The nanobody covered a largely hydrophobic surface on a phage gp6-like head-tail connector protein from Lactobacillaceae, formed by two helical stretches and the loops that follow them. Every structure and outcome here was computed, with the effect of each substitution inferred from a modelled interface rather than measured.

Target: MAESLITDEMVAEFKAHMHITHSREDPYLRGLLETSAAAVMAITNDKALTDKRVVELVYQRARYAYNDQLEWFDANFQSMLMNLAIENYEGVPDQDNE

Starting nanobody: QVKLEESGGGSVQTGGSLRLTCAASGRTSAIVLLGWFRQAPGKEREFVSGILFTLNMKGYADSVKGRFTISRDNAKNTVDLQMNSLKPEDTAIYYCAARVIVGGGLGLGTTDYWGQGTQVTVSS

The predicted pose of the binder on its target:
């Protein structure tokens, strides 16, 4: 299994946002968070889940996936995803590799 | 590794049009975002337009909305920037930039690549 950045605290926090009080689905919820983190981090170039804005998008994506509405996440958060992707472009043109 | 080559720059008068092309080569199947930034003399680099490939979503800076159109040729891994109604303020070096996934299934990550830039000059 790939090394996960999703902590038990994040799963608990996500469950609180979802108003889920049981633990029967915890492995499934962790999977949704892991998949959502991978997708959001690739777009935003966040390497460590340290930007709270990125973490919120991860939770939102996972919530939409949980409700079988993932196509709506893209539509509802397109502008925020693009803005974060633009903000996190690395460096100047690669002229220093000469 | 991905290589980006810009073309189509040049000089035009105010109100003119230019079409820039950015061609990506190398490991292009992992491109997430491909687009354009520009840097005018004495100013910081700024975003112009880009396409998020995973969402097929286009973005534009407010200063170019309605005048610039970005388009993608999926078969060639190129993006074109059609620049209409050009103004002297659009004068800059235009850089193509790509965000590429570099991690495998065990690691996730991206790296950004840049082209060398193409000059666009708009005279009054």
């Amino acid at each position: 299994m790939a090394e996960s950045l999703i902590t038990d605290e994040m799963v608990a926090e996500f469950k609180a946002h979802m108003h889920i009080t049981h633990s029967r689905e915890d492995p499934y919820l962790r999977g949704l968070l892991e998949t959502s983190a991978a997708a959001v981090m690739a777009i935003t170039n966040d390497k460590a889940l340290t930007d709270k804005r990125v973490v919120e998008l991860v939770y939102q994506r996972a919530r939409y996936a949980y409700n079988d509405q993932l196509e709506w996440f893209d539509a509802n958060f397109q502008s925020m995803l693009m803005n974060l992707a633009i903000e996190n472009y690395e460096g100047v043109p690669d002229q220093d590799n000469e | 590794q991905v290589k980006l080559e810009e073309s189509g720059g040049g000089s035009v008068q105010t109100g003119g049009s230019l079409r820039l092309t950015c061609a990506a080569s190398g490991r292009t199947s992992a491109i997430v975002l491909l687009g354009w930034f520009r840097q005018a003399p004495g100013k910081e680099r700024e975003f112009v337009s880009g396409i998020l490939f995973t969402l097929n979503m286009k973005g534009y800076a407010d200063s170019v909305k309605g005048r610039f159109t970005i388009s993608r040729d999926n078969a060639k891994n190129t993006v074109d920037l059609q620049m209409n109604s050009l103004k002297p303020e659009d004068t800059a070096i235009y850089y193509c930039a790509a965000r590429v996934i570099v991690g495998g299934g065990l690691g996730l990550g991206t790296t950004d690549y840049w082209g060398q830039g193409t000059q666009v000059t708009v005279s009054s």

Numbering runs sequentially along each chain, not by an antibody scheme. The binder's CDR1 and CDR2 lay against the helices around target I43 and M82, while CDR3 and several framework residues reached the loops around target N45 and Y89. Each step altered the incumbent, the best design up to that point.

## Step 1: G105->E

Binder G105, in CDR3, had no steady contact with the target. The prediction placed G105->E level with the incumbent. The glutamate found no steady partner either, which probably explains why its charge mattered little. It was not kept.

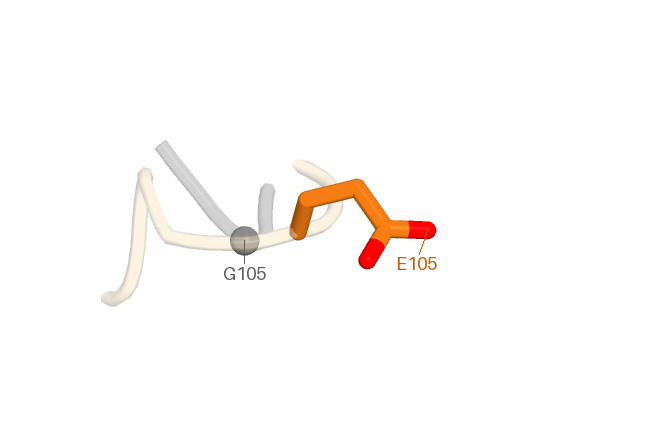
G105->E, with the old residue gray and the new one orange; target residues, blue in these close-ups, are too distant to be drawn here. Dashes in these pictures mark polar contacts in a single prediction; the text counts only contacts that most of the models share.

## Step 2: L52->V

Binder L52, in CDR2, rested against target I43 and M82. After L52->V, the design was predicted to bind about as well as before. The shorter valine held I43 but lost M82, suggesting that a smaller hydrophobic side chain was tolerable here. Leucine stayed.

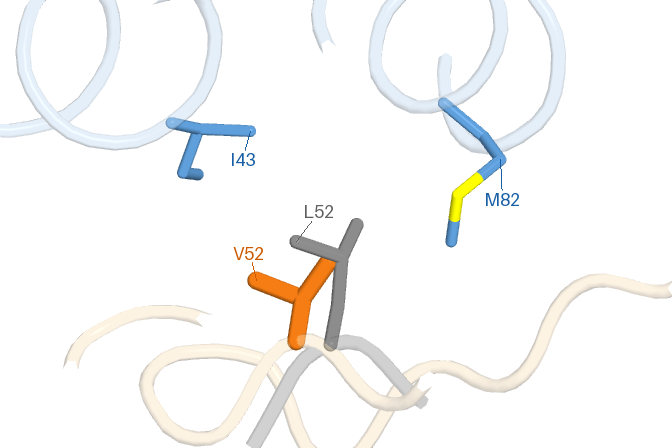
L52->V beside target I43 and M82.

## Step 3: R99->N

Binder R99, in CDR3, hydrogen-bonded to the backbone of target I43, A85 and N88 and lay against target N45. With R99->N in place, the modelled engagement was worse than the incumbent's. No reliable pose emerged. Arginine can donate hydrogen bonds to several carbonyls at once, and asparagine was probably too short to bridge the two helical stretches.

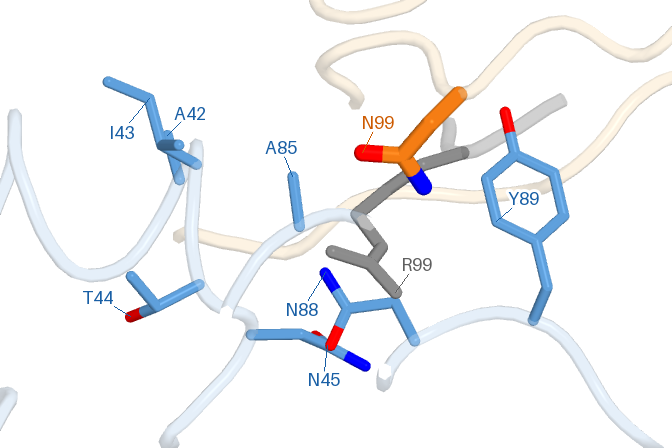
R99->N with target I43, N45, A85, N88 and their neighbours.

## Step 4: G59->W

Binder G59, in CDR2, only grazed target M82. When G59->W was applied, predicted binding stayed flat. Tryptophan met target S79 and M82, while binder F37 lost target I86. There seemed to be room for a large ring, but the added contact brought no net gain, and glycine remained.

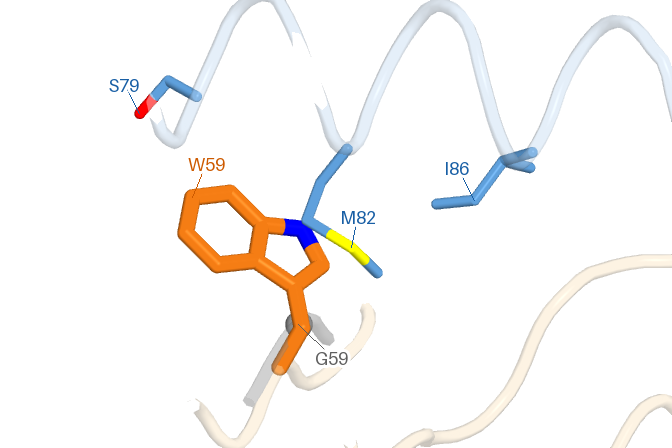
G59->W near target S79, M82 and I86.

## Step 5: R99->Q/D112->Q

This step paired the bridging arginine with binder D112, also in CDR3. The aspartate touched target Y89 and E90 and hydrogen-bonded to the E90 backbone, despite the nearby like charge. R99->Q/D112->Q was computed to fall below the incumbent. Its pose was uncertain. Losing the arginine could have been enough, so the effect of neutralizing position 112 remained unknown.

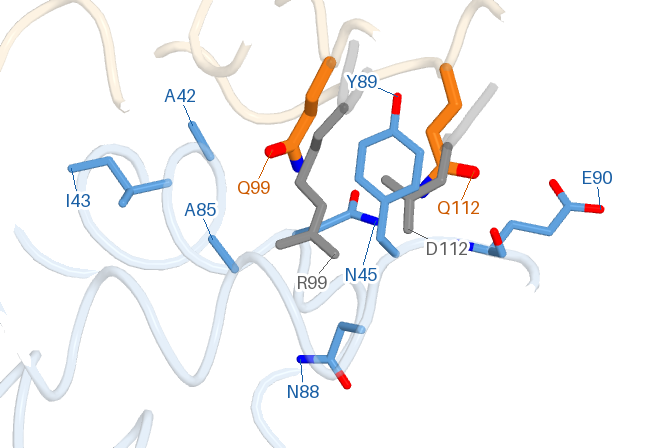
R99->Q/D112->Q with target I43, N45, A85 and N88 through E90 among the residues drawn.

## Step 6: A97->R

Binder A97, at the base of CDR3, sat against target Y89. The A97->R variant was predicted to bind worse. It could not be placed with confidence. A long, charged side chain plausibly crowded a spot where a methyl group had fitted against the tyrosine.

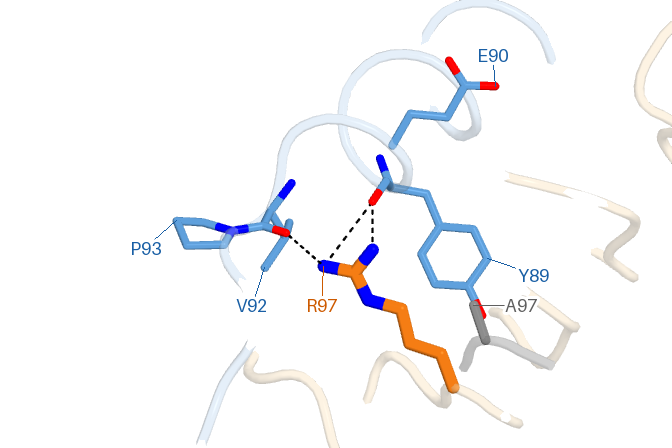
A97->R beside target Y89, E90, V92 and P93.

## Step 7: L106->V/Y113->H

Neither L106 nor Y113, both in the binder's CDR3, touched the target steadily. With L106->V/Y113->H, the target was engaged better in the prediction, and this design became the incumbent. V106 still lacked a steady contact, but H113 and binder A98 each gained a backbone hydrogen bond to target Y89. The base of CDR3 may have settled more closely around that residue, although neither substitution can be credited alone.

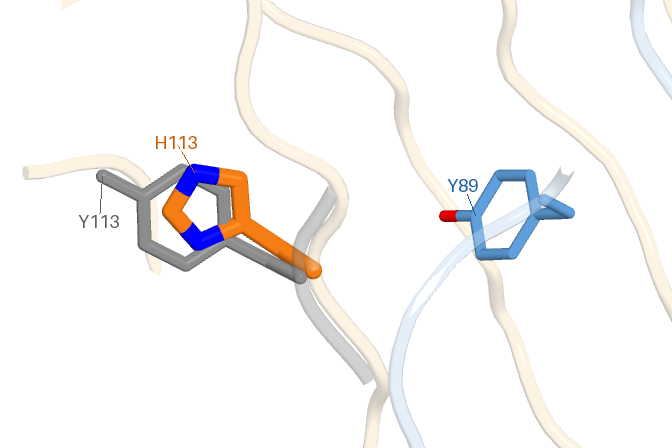
Y113->H next to target Y89.

## Step 8: L33->F

In the new incumbent, binder L33 of CDR1 contacted only target Y89. L33->F raised predicted binding and was carried forward. Phenylalanine reached target M82 and I86 as well as Y89. Its broad ring probably filled the space along this greasy helix face more completely than leucine had.

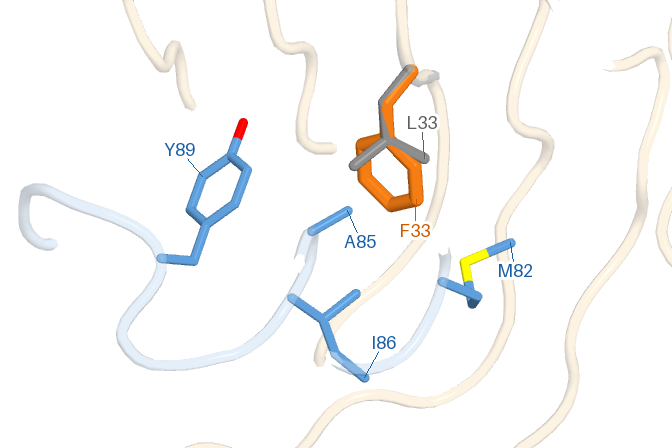
L33->F among target M82, A85, I86 and Y89.

## Step 9: L52->N/V106->A

By now binder L52 touched target I43, L81 and M82, and binder V106 touched target L5. The calculation put L52->N/V106->A far below the incumbent. No dependable pose was found. Since valine had been tolerated at 52, a polar amide among hydrophobic neighbours was a likely culprit, but trimming V106 may have contributed.

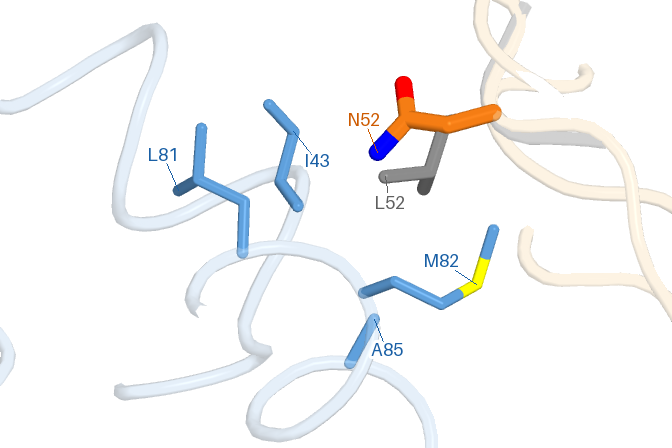
L52->N laid onto the earlier design's pose, with target I43, L81, M82 and A85.

## Step 10: A98->Q/T110->L

In CDR3, binder A98 made its backbone hydrogen bond to target Y89, while T110 lay on target A42 and hydrogen-bonded to target N45. After A98->Q/T110->L, the design was expected to bind far worse. Q98 kept the backbone bond, and L110 touched A42 and N45 but lost the hydrogen bond. The binder's framework residues R45 and Y95 also let go of target G91 and P93. Removing threonine's hydroxyl may have been costly, or the bulkier glutamine may have shifted the loop.

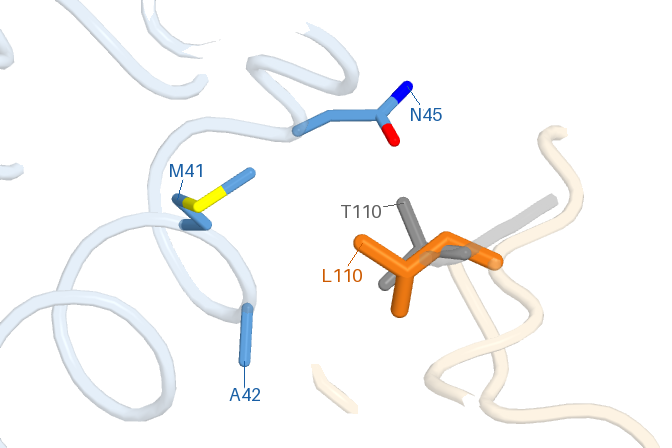
T110->L against target M41, A42 and N45.

## Step 11: I51->S/R99->V

Binder I51, in CDR2, had no steady target contact, while R99 now bonded to the backbone of target I43 and A85 and still touched target N45. With I51->S/R99->V, modelled engagement was far poorer. The pose was unresolved. Valine cannot donate side-chain hydrogen bonds, and serine at 51 might separately have loosened the nanobody's own core.

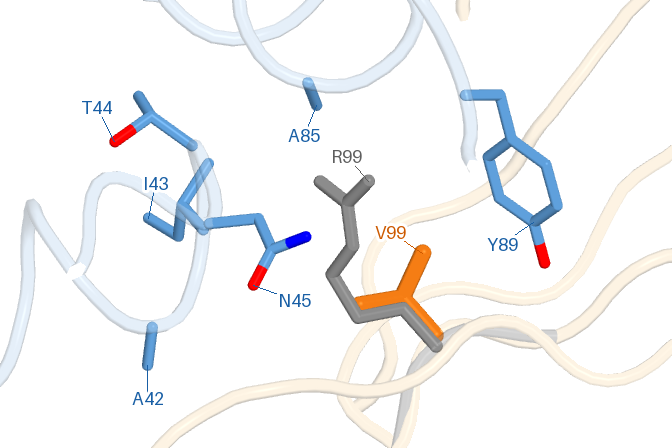
R99->V laid onto the earlier design's pose, near target I43, N45, A85 and Y89.

## Step 12: D112->K

Binder D112 still lay against target Y89 and E90, bonded to the E90 backbone and close to its negative charge. When D112->K was applied alone, predicted binding dropped sharply. No convincing pose remained. Charge reversal can look attractive on paper, but the aspartate's short reach and hydrogen bond apparently mattered more than the repulsion.

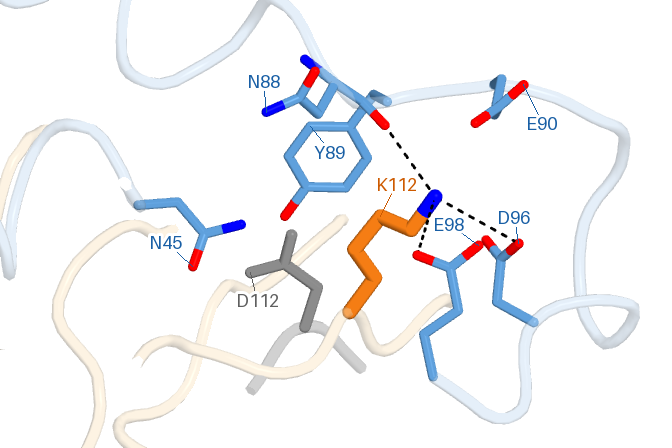
D112->K with target N45, N88, Y89, E90, D96 and E98.

## Step 13: R99->S/D112->E

Binder R99 linked the target's two helical stretches, and D112 held the backbone of target E90. R99->S/D112->E came out far below the incumbent in the prediction. Its placement was unreliable. Serine presumably could not span the arginine's gap, leaving open whether a longer acid at 112 would be tolerated alone.

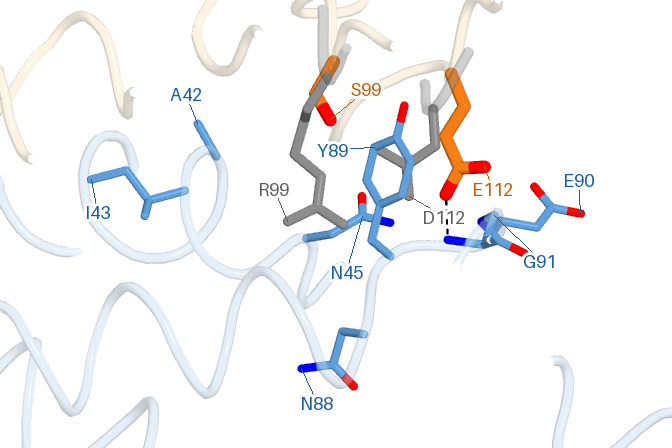
R99->S/D112->E near target I43, N45, Y89, E90 and adjoining residues.

## Step 14: R99->K

Here only binder R99 changed, with its bonds to the backbone of target I43 and A85 at stake. The R99->K design was predicted to bind far worse. It had no trustworthy pose. Lysine preserved the charge and much of the length, so the position seemed to need arginine's flat guanidinium group, with its spread of hydrogen-bond donors.

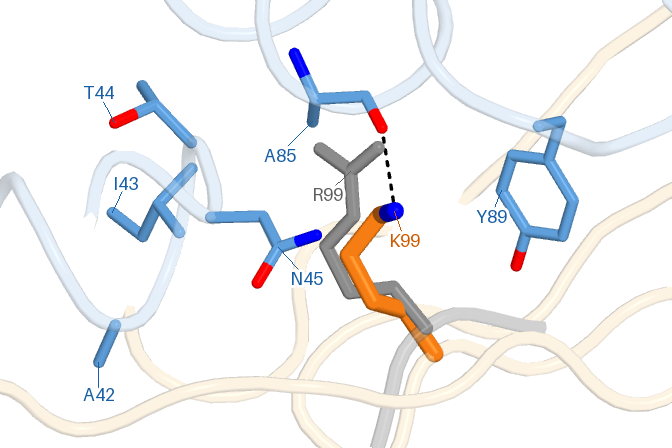
R99->K beside target A42 through N45, A85 and Y89.

## Step 15: T54->I/R99->Y

Binder T54, in CDR2, only brushed target I43, whose backbone R99 held. With T54->I/R99->Y, computed engagement was far weaker than the incumbent's. No pose could be assigned with confidence. Tyrosine's single hydroxyl was probably a poor replacement for the guanidinium, and any effect of isoleucine could not be separated.

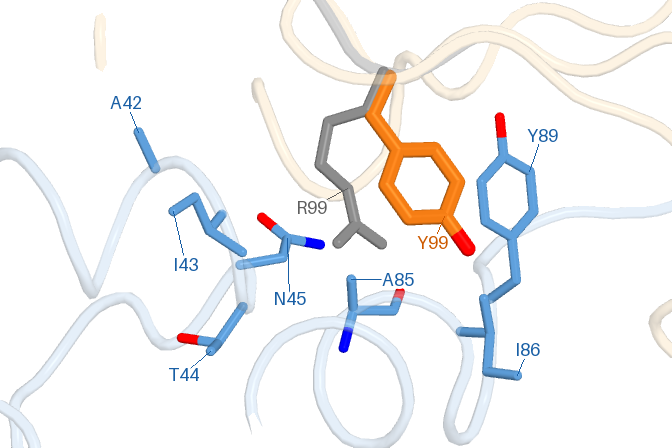
R99->Y laid onto the earlier design's pose, with target I43, N45, A85, I86 and Y89 among those shown.

## Step 16: L55->N/D112->I

Binder L55, in CDR2, contacted target I43, D74 and L81, while D112 sat on target Y89 and E90. Applying L55->N/D112->I lowered predicted binding. N55 hydrogen-bonded to D74 but gave up I43 and L81, and I112 retained only Y89. The backbone bonds from binder A98 and H113 to Y89 also vanished. These losses seemingly outweighed the new bond and the relief of charge repulsion, though each substitution's share was unclear.

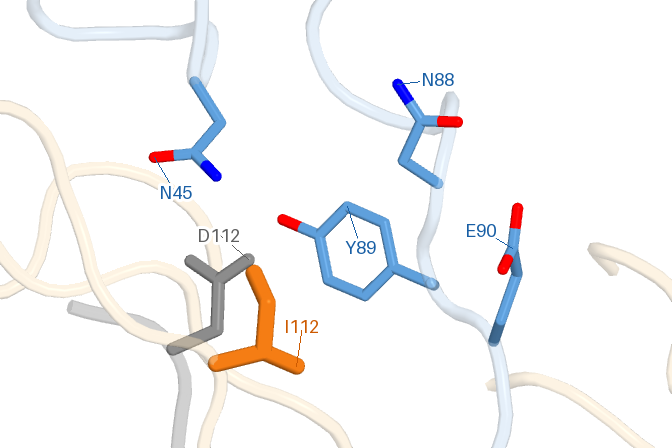
D112->I with target N45, N88, Y89 and E90.

## Step 17: R99->L/H113->F

Binder R99 bonded to the backbone of target I43 and A85, and H113 made a backbone bond to target Y89. The prediction set R99->L/H113->F far beneath the incumbent. The pose was again uncertain. Leucine offered the carbonyls no donor, which could account for the drop without implicating phenylalanine.

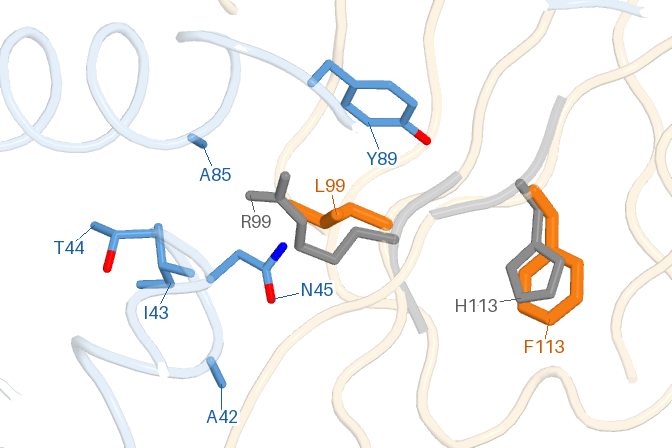
R99->L/H113->F laid onto the earlier design's pose, near target A42 through N45, A85 and Y89.

## Step 18: M57->F

Binder M57, in CDR2, lay against target Q78 and M82. After M57->F, the design was predicted to bind far better, and it became the incumbent. Phenylalanine kept both contacts and added target S79, while binder L55 exchanged target L81 for Q78. A rigid, flat ring probably covered this helix surface better than flexible methionine, although the modest change in contacts does not fully explain the size of the gain.

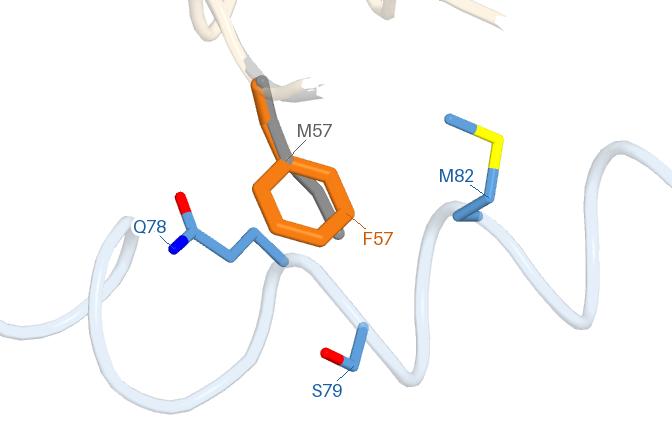
M57->F against target Q78, S79 and M82.

## What the target asks of a binder

The best design carried L33->F/M57->F/L106->V/Y113->H. Its modelled interface was confident, and its predicted binding far exceeded that of the start.

Final nanobody: QVKLEESGGGSVQTGGSLRLTCAASGRTSAIVFLGWFRQAPGKEREFVSGILFTLNFKGYADSVKGRFTISRDNAKNTVDLQMNSLKPEDTAIYYCAARVIVGGGVGLGTTDHWGQGTQVTVSS

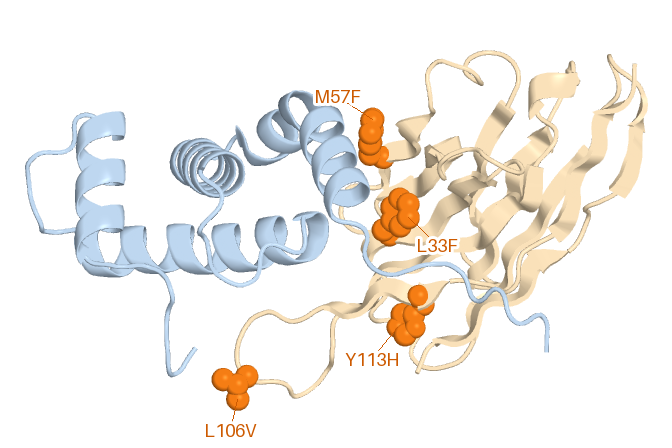
The final complex, with the target pale blue, the binder pale orange and the side chains that differ from the start as orange spheres.

The predictions favored hydrophobic cover for the target helix from Q78 to I86, especially phenylalanine at binder 33 and 57, both touching target M82. Leucine or valine suited binder 52 beside target I43, and L55 was retained nearby. Bulk alone was not enough, as tryptophan at 59 showed.

Around target Y89, they favored a small residue at binder 97 and backbone hydrogen bonds from 98 and 113. Framework F37, F47, Y95 and W114, never varied, covered the stretch from target M82 to P93.

Among polar contacts, the clearest preference was for arginine at binder 99, bridging the backbone of target I43, A85 and N88. Aspartate at 112 was favored despite neighbouring target E90, and, less certainly, threonine at 110 for target N45. The predictions argued against replacing R99, even with lysine, reversing the charge at 112 or putting arginine at 97. On evidence from paired substitutions only, they also discouraged polar side chains at 52 and 55.